Side-chain swaps in a minibinder against the Sigma D regulator

The target, the Sigma D regulator from Gammaproteobacteria: MLDSVAQDSRTASVVARWLAERNELLVLYCRLTGKRKDQVLPDKSQINQFCDILIDYVSAGHFEVYEQVVSLCDKKGPQSLQLLEEVFPRISKTTDIVVDFNDKYSDDQANEELMSQLDKDLSKLGEAIASRVELEDQLIDTLAEFH

The starting binder, 63 residues in three helices: MSPFEEAEELYERFRGKNPALYRRFLRAYLDSFEETGDREEAYRAAVEAMEEALEEEERRARQ

The site is mostly helical. It covers the target's Ile55 to Val70, including His62, Phe63 and the acidic Glu64 and Glu67, and a second stretch from Phe88 to Ser106 bearing Asp96, Asp100 and Asp103. All structures and binding outcomes here are computed, not measured. Every swap is in the binder, and each step is compared with the running best, initially the starting sequence.

Step 1 combines p.Arg23His and p.Tyr29His in helix 2. Arg23 salt-bridges to the target's Asp103 and hydrogen-bonds to Ser106, while Tyr29 leans on target His62. The pair likely makes a much looser binder. The variant has no reliable placement, so its contacts are unknown. Histidine, shorter and mostly neutral, probably cannot replace arginine's salt bridge.

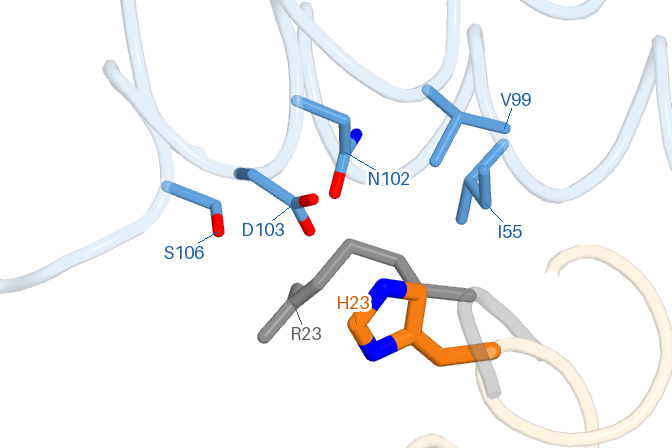
The p.Arg23His swap overlaid on the earlier pose near Asn102, Asp103 and Ser106, with the old side chain gray, the new one orange and target residues blue. Throughout, dashed lines are the polar contacts of just the one model drawn; the description keeps to bonds found in a majority of the models.

Step 2 tries p.Phe4Lys in helix 1 and p.Phe25Gln in helix 2, where the rings touch target Glu67 and Phe63 respectively. Owing to these swaps, the complex is predicted to weaken sharply. No trustworthy pose emerges. Lysine might suit the nearby acids, but losing both hydrophobic rings may cost more.

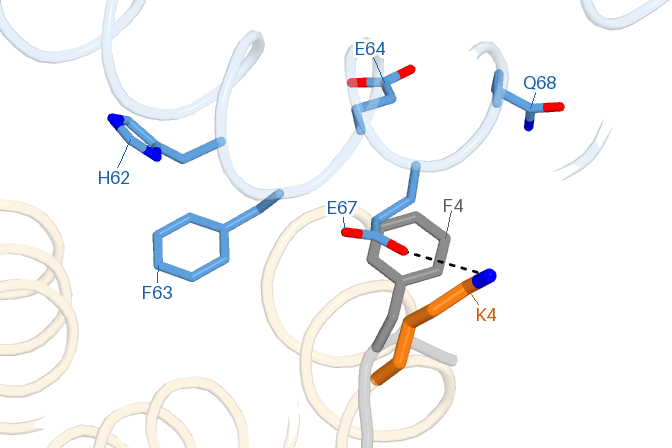
The p.Phe4Lys swap beside target Phe63, Glu64 and Glu67.

Step 3 makes p.Tyr22Asn and p.Tyr43Asn. Tyr22, in helix 2, rests against target Ile55 and Ser59. Tyr43, in helix 3, hydrogen-bonds to the target's His62 backbone and touches Phe63 and Glu67. Under these swaps, the modelled interface becomes far weaker. Docking is uncertain, and asparagine is plausibly too short and polar to cover these surfaces.

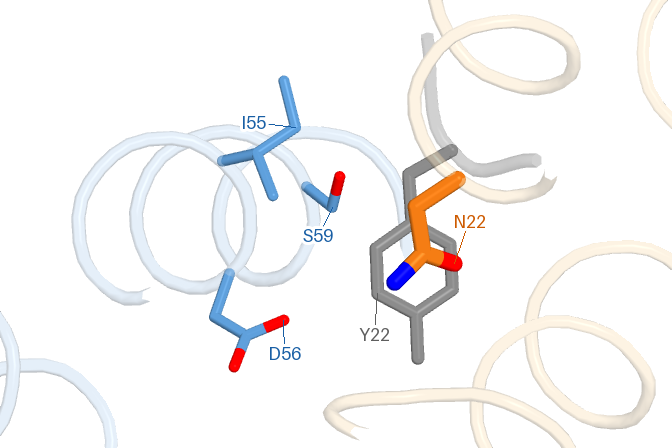
The p.Tyr22Asn swap with target Ile55, Asp56 and Ser59.

Step 4 pairs p.Tyr11Leu with p.Tyr43Phe. Tyr11, in helix 1, lies across target Ser59, Phe63 and Glu64, and Tyr43 bonds to the His62 backbone. There is reason to expect much weaker binding. No dependable pose results. Phenylalanine cannot donate that hydrogen bond, though the smaller side chain at 11 could matter as much.

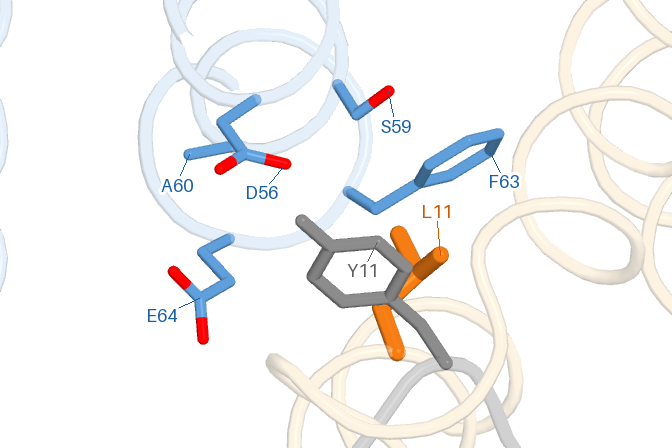
The p.Tyr11Leu swap overlaid on the earlier pose, near target Ser59, Phe63 and Glu64.

Step 5 introduces p.Tyr43Ile and p.Ala46Asn, at helix 3 positions that both touch target Phe63. Together they likely loosen binding greatly. The binder cannot be placed with confidence. Isoleucine lacks a side-chain donor, and asparagine may crowd a snug hydrophobic spot.

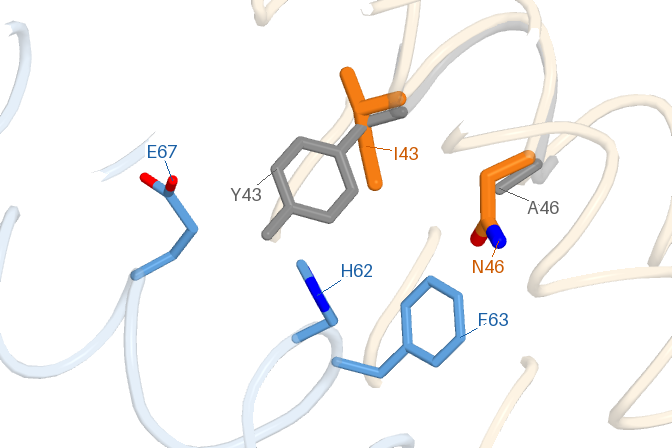
The p.Tyr43Ile and p.Ala46Asn swaps overlaid on the earlier pose, by target His62, Phe63 and Glu67.

Step 6 tests p.Glu8Asp and p.Arg39His. Glu8, in helix 1, salt-bridges to target Arg10 and hydrogen-bonds to Gln68. Arg39, in helix 3, pairs with target Glu67 and Glu85 and touches Phe88. With these swaps, the predicted complex weakens severely. Its geometry is unresolved, but both replacements are shorter and may miss their charged partners.

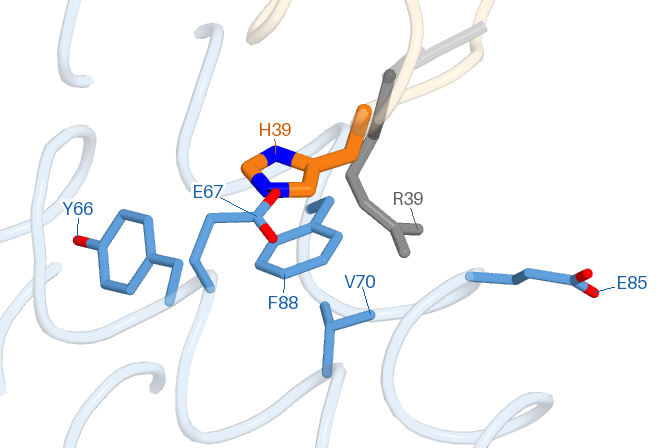
The p.Arg39His swap among target Glu67, Glu85 and Phe88.

Step 7 brings p.Phe4Tyr and p.Tyr43Leu. Both original rings touch target Glu67, and Tyr43 also reaches His62 and Phe63. The interface is expected to become weaker. Tyr4 keeps the Glu67 contact, and binder Tyr22 gains a hydrogen bond to target Asp56. Leu43 retains only Phe63, so the lost His62 backbone bond is a plausible cause.

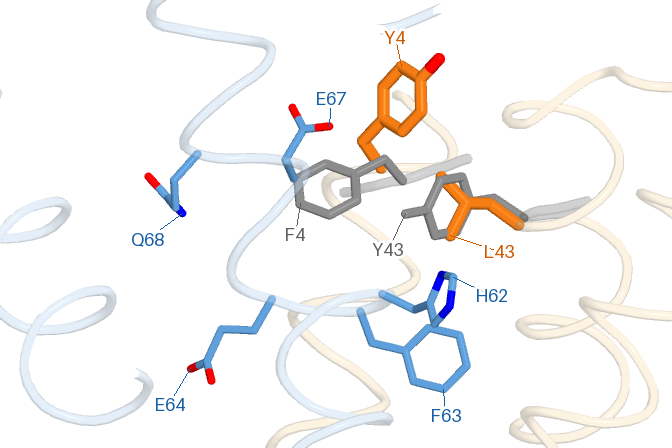
The p.Phe4Tyr and p.Tyr43Leu swaps around target His62, Phe63 and Glu67.

Step 8 combines p.Glu8Gln and p.Arg27Lys. Glu8 pairs with target Arg10, while Arg27, in helix 2, bridges to target Asp96, Asp100 and Asp103. Far weaker binding is to be expected, and no credible pose appears. Lysine keeps the charge but may not span the acids as arginine's broad tip does. The effect of neutralizing position 8 cannot be separated out.

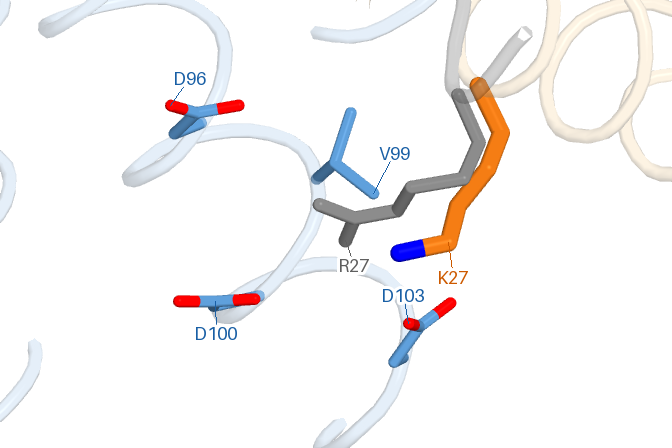
The p.Arg27Lys swap facing target Asp96, Asp100 and Asp103.

Step 9 makes p.Arg15Gln and p.Leu30His. The loop residue Arg15 salt-bridges to target Glu64 but sits near the like-charged Arg17. Leu30, in helix 2, nestles against target Ser92, Thr95 and Asp96. These swaps likely give a much looser binder. With placement uncertain, I can only suggest that a polar ring fits leucine's niche poorly.

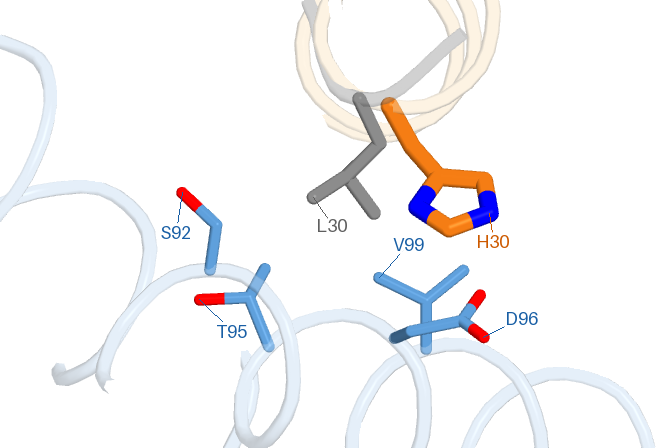
The p.Leu30His swap overlaid on the earlier pose, beside target Ser92, Thr95 and Asp96.

Step 10 tries p.Leu26Val and p.Phe33His in helix 2. Leu26 sits among target Ile55, Val58, Ser59, His62, Phe63 and Val99, and Phe33 covers Phe88, Pro89 and Ser92. Owing to the pair, the modelled complex weakens greatly. No reliable pose forms. Valine probably underfills the pocket, while histidine brings polarity to a largely greasy patch.

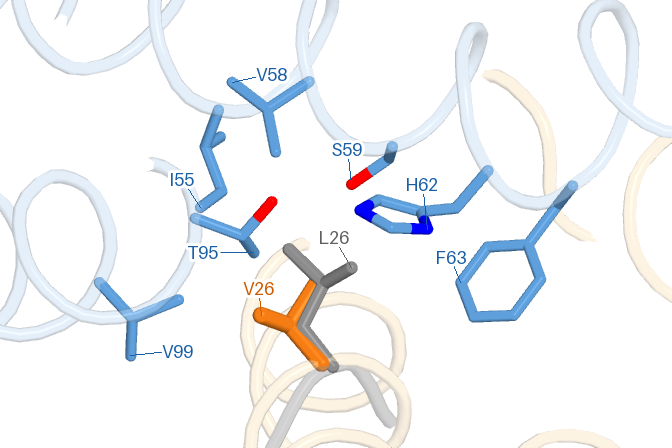
The p.Leu26Val swap overlaid on the earlier pose, amid target Ile55, Val58, Phe63 and Val99.

Step 11 pairs p.Arg15Tyr with p.Phe25Leu, replacing the binder's partners for target Glu64 and Phe63. Under these swaps, the predicted interface becomes weaker. Tyr15 only grazes target Glu21. Leu25 still touches Phe63, but binder Met50 no longer does, so thinner packing there may add to the lost salt bridge.

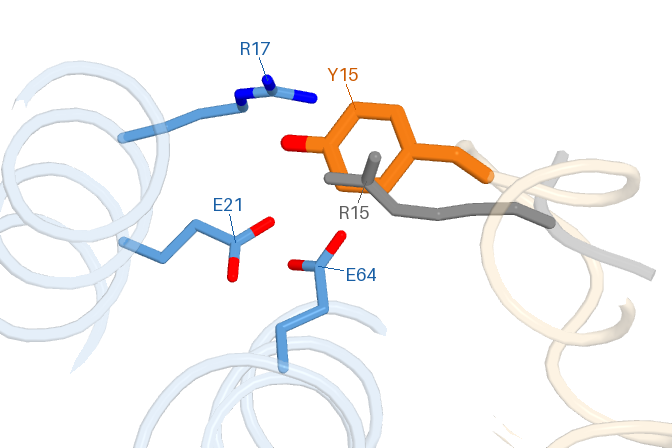
The p.Arg15Tyr swap near target Arg17, Glu21 and Glu64.

Step 12 again uses p.Arg15Tyr, removing the Glu64 partner, now with p.Leu30Tyr at the position facing target Ser92, Thr95 and Asp96. There is reason to expect weaker binding. Tyr15 hydrogen-bonds to target Glu21 and Tyr30 to His62, yet binder Glu8 loses Arg10 and Gln68, and Tyr22 leaves Ile55. The bulky rings may shift the binder, trading old contacts for new.

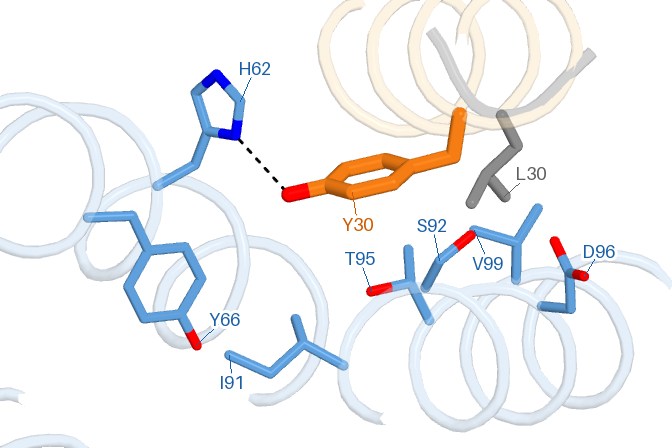
The p.Leu30Tyr swap with target His62, Ser92 and Thr95.

Step 13 puts p.Arg27His alongside p.Leu30Tyr. Both original residues touch target Asp96, with Arg27 also bridging to Asp100 and Asp103. The combination likely makes binding far looser. No convincing pose remains. Since Tyr30 allowed one in step 12, suspicion falls on losing arginine at the acidic cluster.

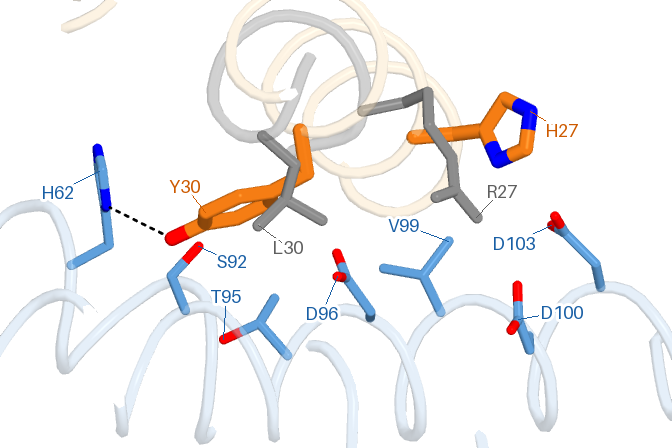
The p.Arg27His and p.Leu30Tyr swaps near target Thr95, Asp96, Asp100 and Asp103.

Step 14 makes p.Glu8Asn and p.Tyr43His. Glu8 engages target Arg10 and Gln68, and Tyr43 engages His62, Phe63 and Glu67. Owing to these swaps, the complex is predicted to strengthen greatly, and both carry forward into the new running best. Asn8 hydrogen-bonds to the target's Phe63 backbone, while His43 keeps the His62 backbone bond and the Glu67 contact. Binder Tyr29 gains Phe63 and Tyr22 bonds to Asp56, though Arg27 loses its Asp96 bridge. Compact donors may seat the binder better against this backbone, but neither swap can take sole credit.

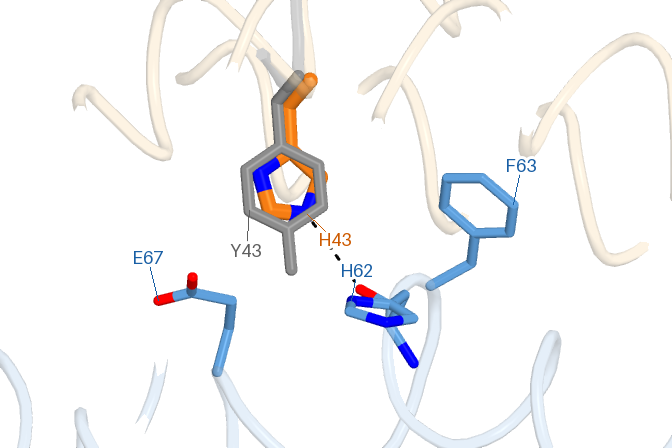
The p.Tyr43His swap beside target His62, Phe63 and Glu67.

Step 15 tests p.Tyr22Ala and p.Phe33Leu. Tyr22 now touches target Ile55 and bonds to Asp56, while Phe33 covers Phe88, Pro89 and Ser92. The modelled interface becomes neither stronger nor weaker, so the running best stays. Ala22 still meets Ile55, and Leu33 merely brushes Ser92. Both rings seem dispensable here, unless opposing effects cancel.

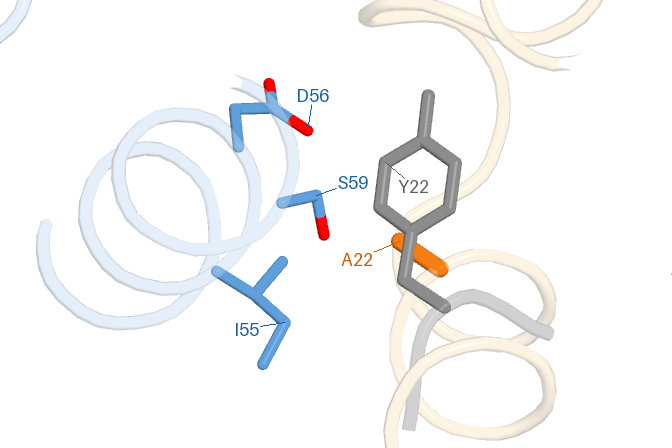
The p.Tyr22Ala swap with target Ile55, Asp56 and Ser59.

Step 16 introduces p.Ala7Tyr and p.Asn8Trp in helix 1. Ala7 lightly touches target Phe63, and Asn8 bonds to its backbone. There is reason to expect far weaker binding. The variant finds no dependable placement, perhaps because large neighboring rings crowd this close approach and displace the hydrogen bond.

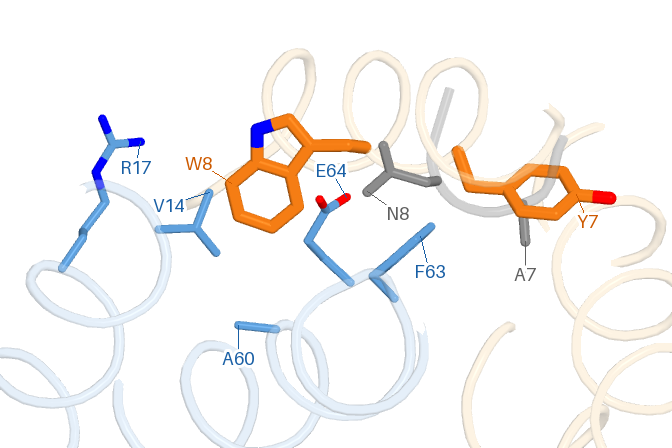
The p.Ala7Tyr and p.Asn8Trp swaps near target Ala60, Phe63 and Glu64.

Step 17 combines p.Phe25Met and p.Arg39Glu. Phe25 touches target Phe63, while Arg39 salt-bridges to Glu67 and rests on Phe88. These swaps likely make a much looser binder. Met25 keeps Phe63 and Glu39 keeps Phe88, but the salt bridge disappears, as do binder His43's Glu67 contact and Tyr22's Asp56 bond. Placing an acid near Glu67 is the likelier culprit.

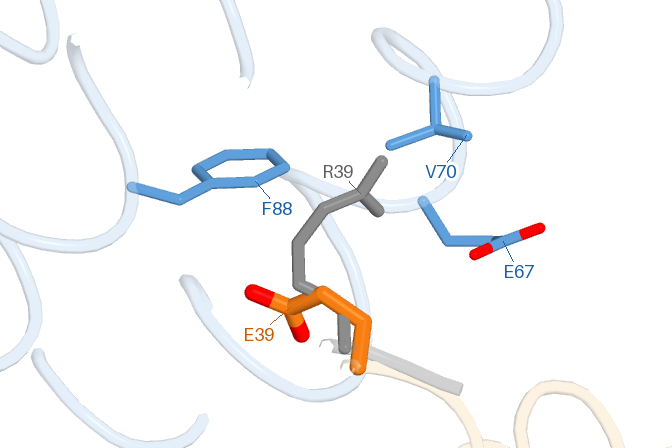
The p.Arg39Glu swap by target Glu67, Val70 and Phe88.

Step 18 makes p.Tyr22Leu and p.Glu40Asp. Tyr22 contacts target Ile55 and Asp56, whereas Glu40, in helix 3, has no lasting target contact. With this pair, the predicted complex strengthens, and both swaps are kept. Leu22 touches only Ile55, and Asp40 likewise has no steady partner. Binder Phe4 gains Phe63 and Tyr11 gains Glu64, while Arg15 loses its Glu64 bridge. Leucine may suit the hydrophobic Ile55, though the contacts do not fully explain the gain or exclude a role for Asp40.

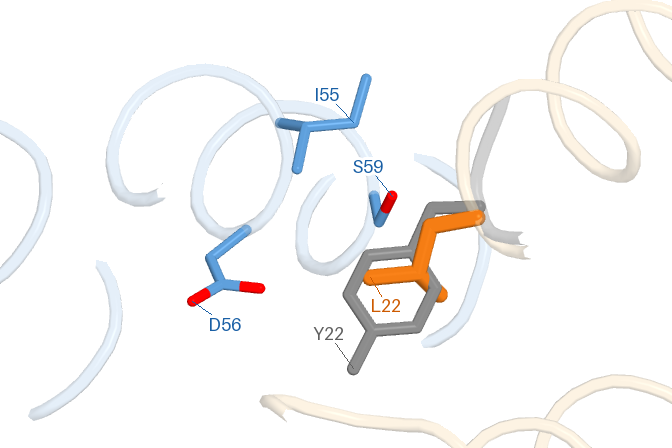
The p.Tyr22Leu swap next to target Ile55, Asp56 and Ser59.

The best design overall carries p.Glu8Asn, p.Tyr22Leu, p.Glu40Asp and p.Tyr43His, and is predicted to bind far better than the start, with a confidently modelled interface: MSPFEEANELYERFRGKNPALLRRFLRAYLDSFEETGDRDEAHRAAVEAMEEALEEEERRARQ

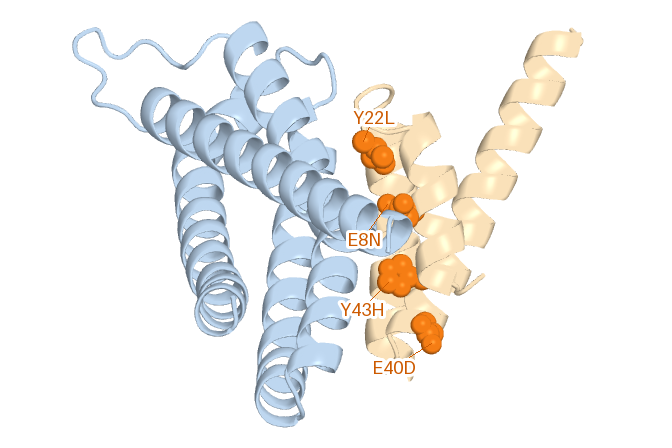
The final complex, with the target pale blue, the binder pale orange and side chains that differ from the start as orange spheres.

Because swaps always came in pairs, single-position advice is inference. The predictions favor a hydrophobic surround for target Phe63, built from binder Phe4, Tyr11, Phe25, Leu26, Tyr29, Ala46 and Met50, with Leu22 against Ile55 and Leu30 against Ser92 and Thr95. They favor Asn8 and His43 together, bonding to the backbone of target Phe63 and His62. They also favor keeping binder Arg23 and Arg27 at the Asp96, Asp100 and Asp103 cluster, and Arg39 at Glu67. Binder positions 22 and 33 appear to tolerate smaller nonpolar side chains. The changes to avoid, on these predictions, are shortening those arginines or reversing the charge at 39, bulk at 7 and 8, polar residues in the hydrophobic contacts, and a side chain at 43 that cannot bond to the target's backbone.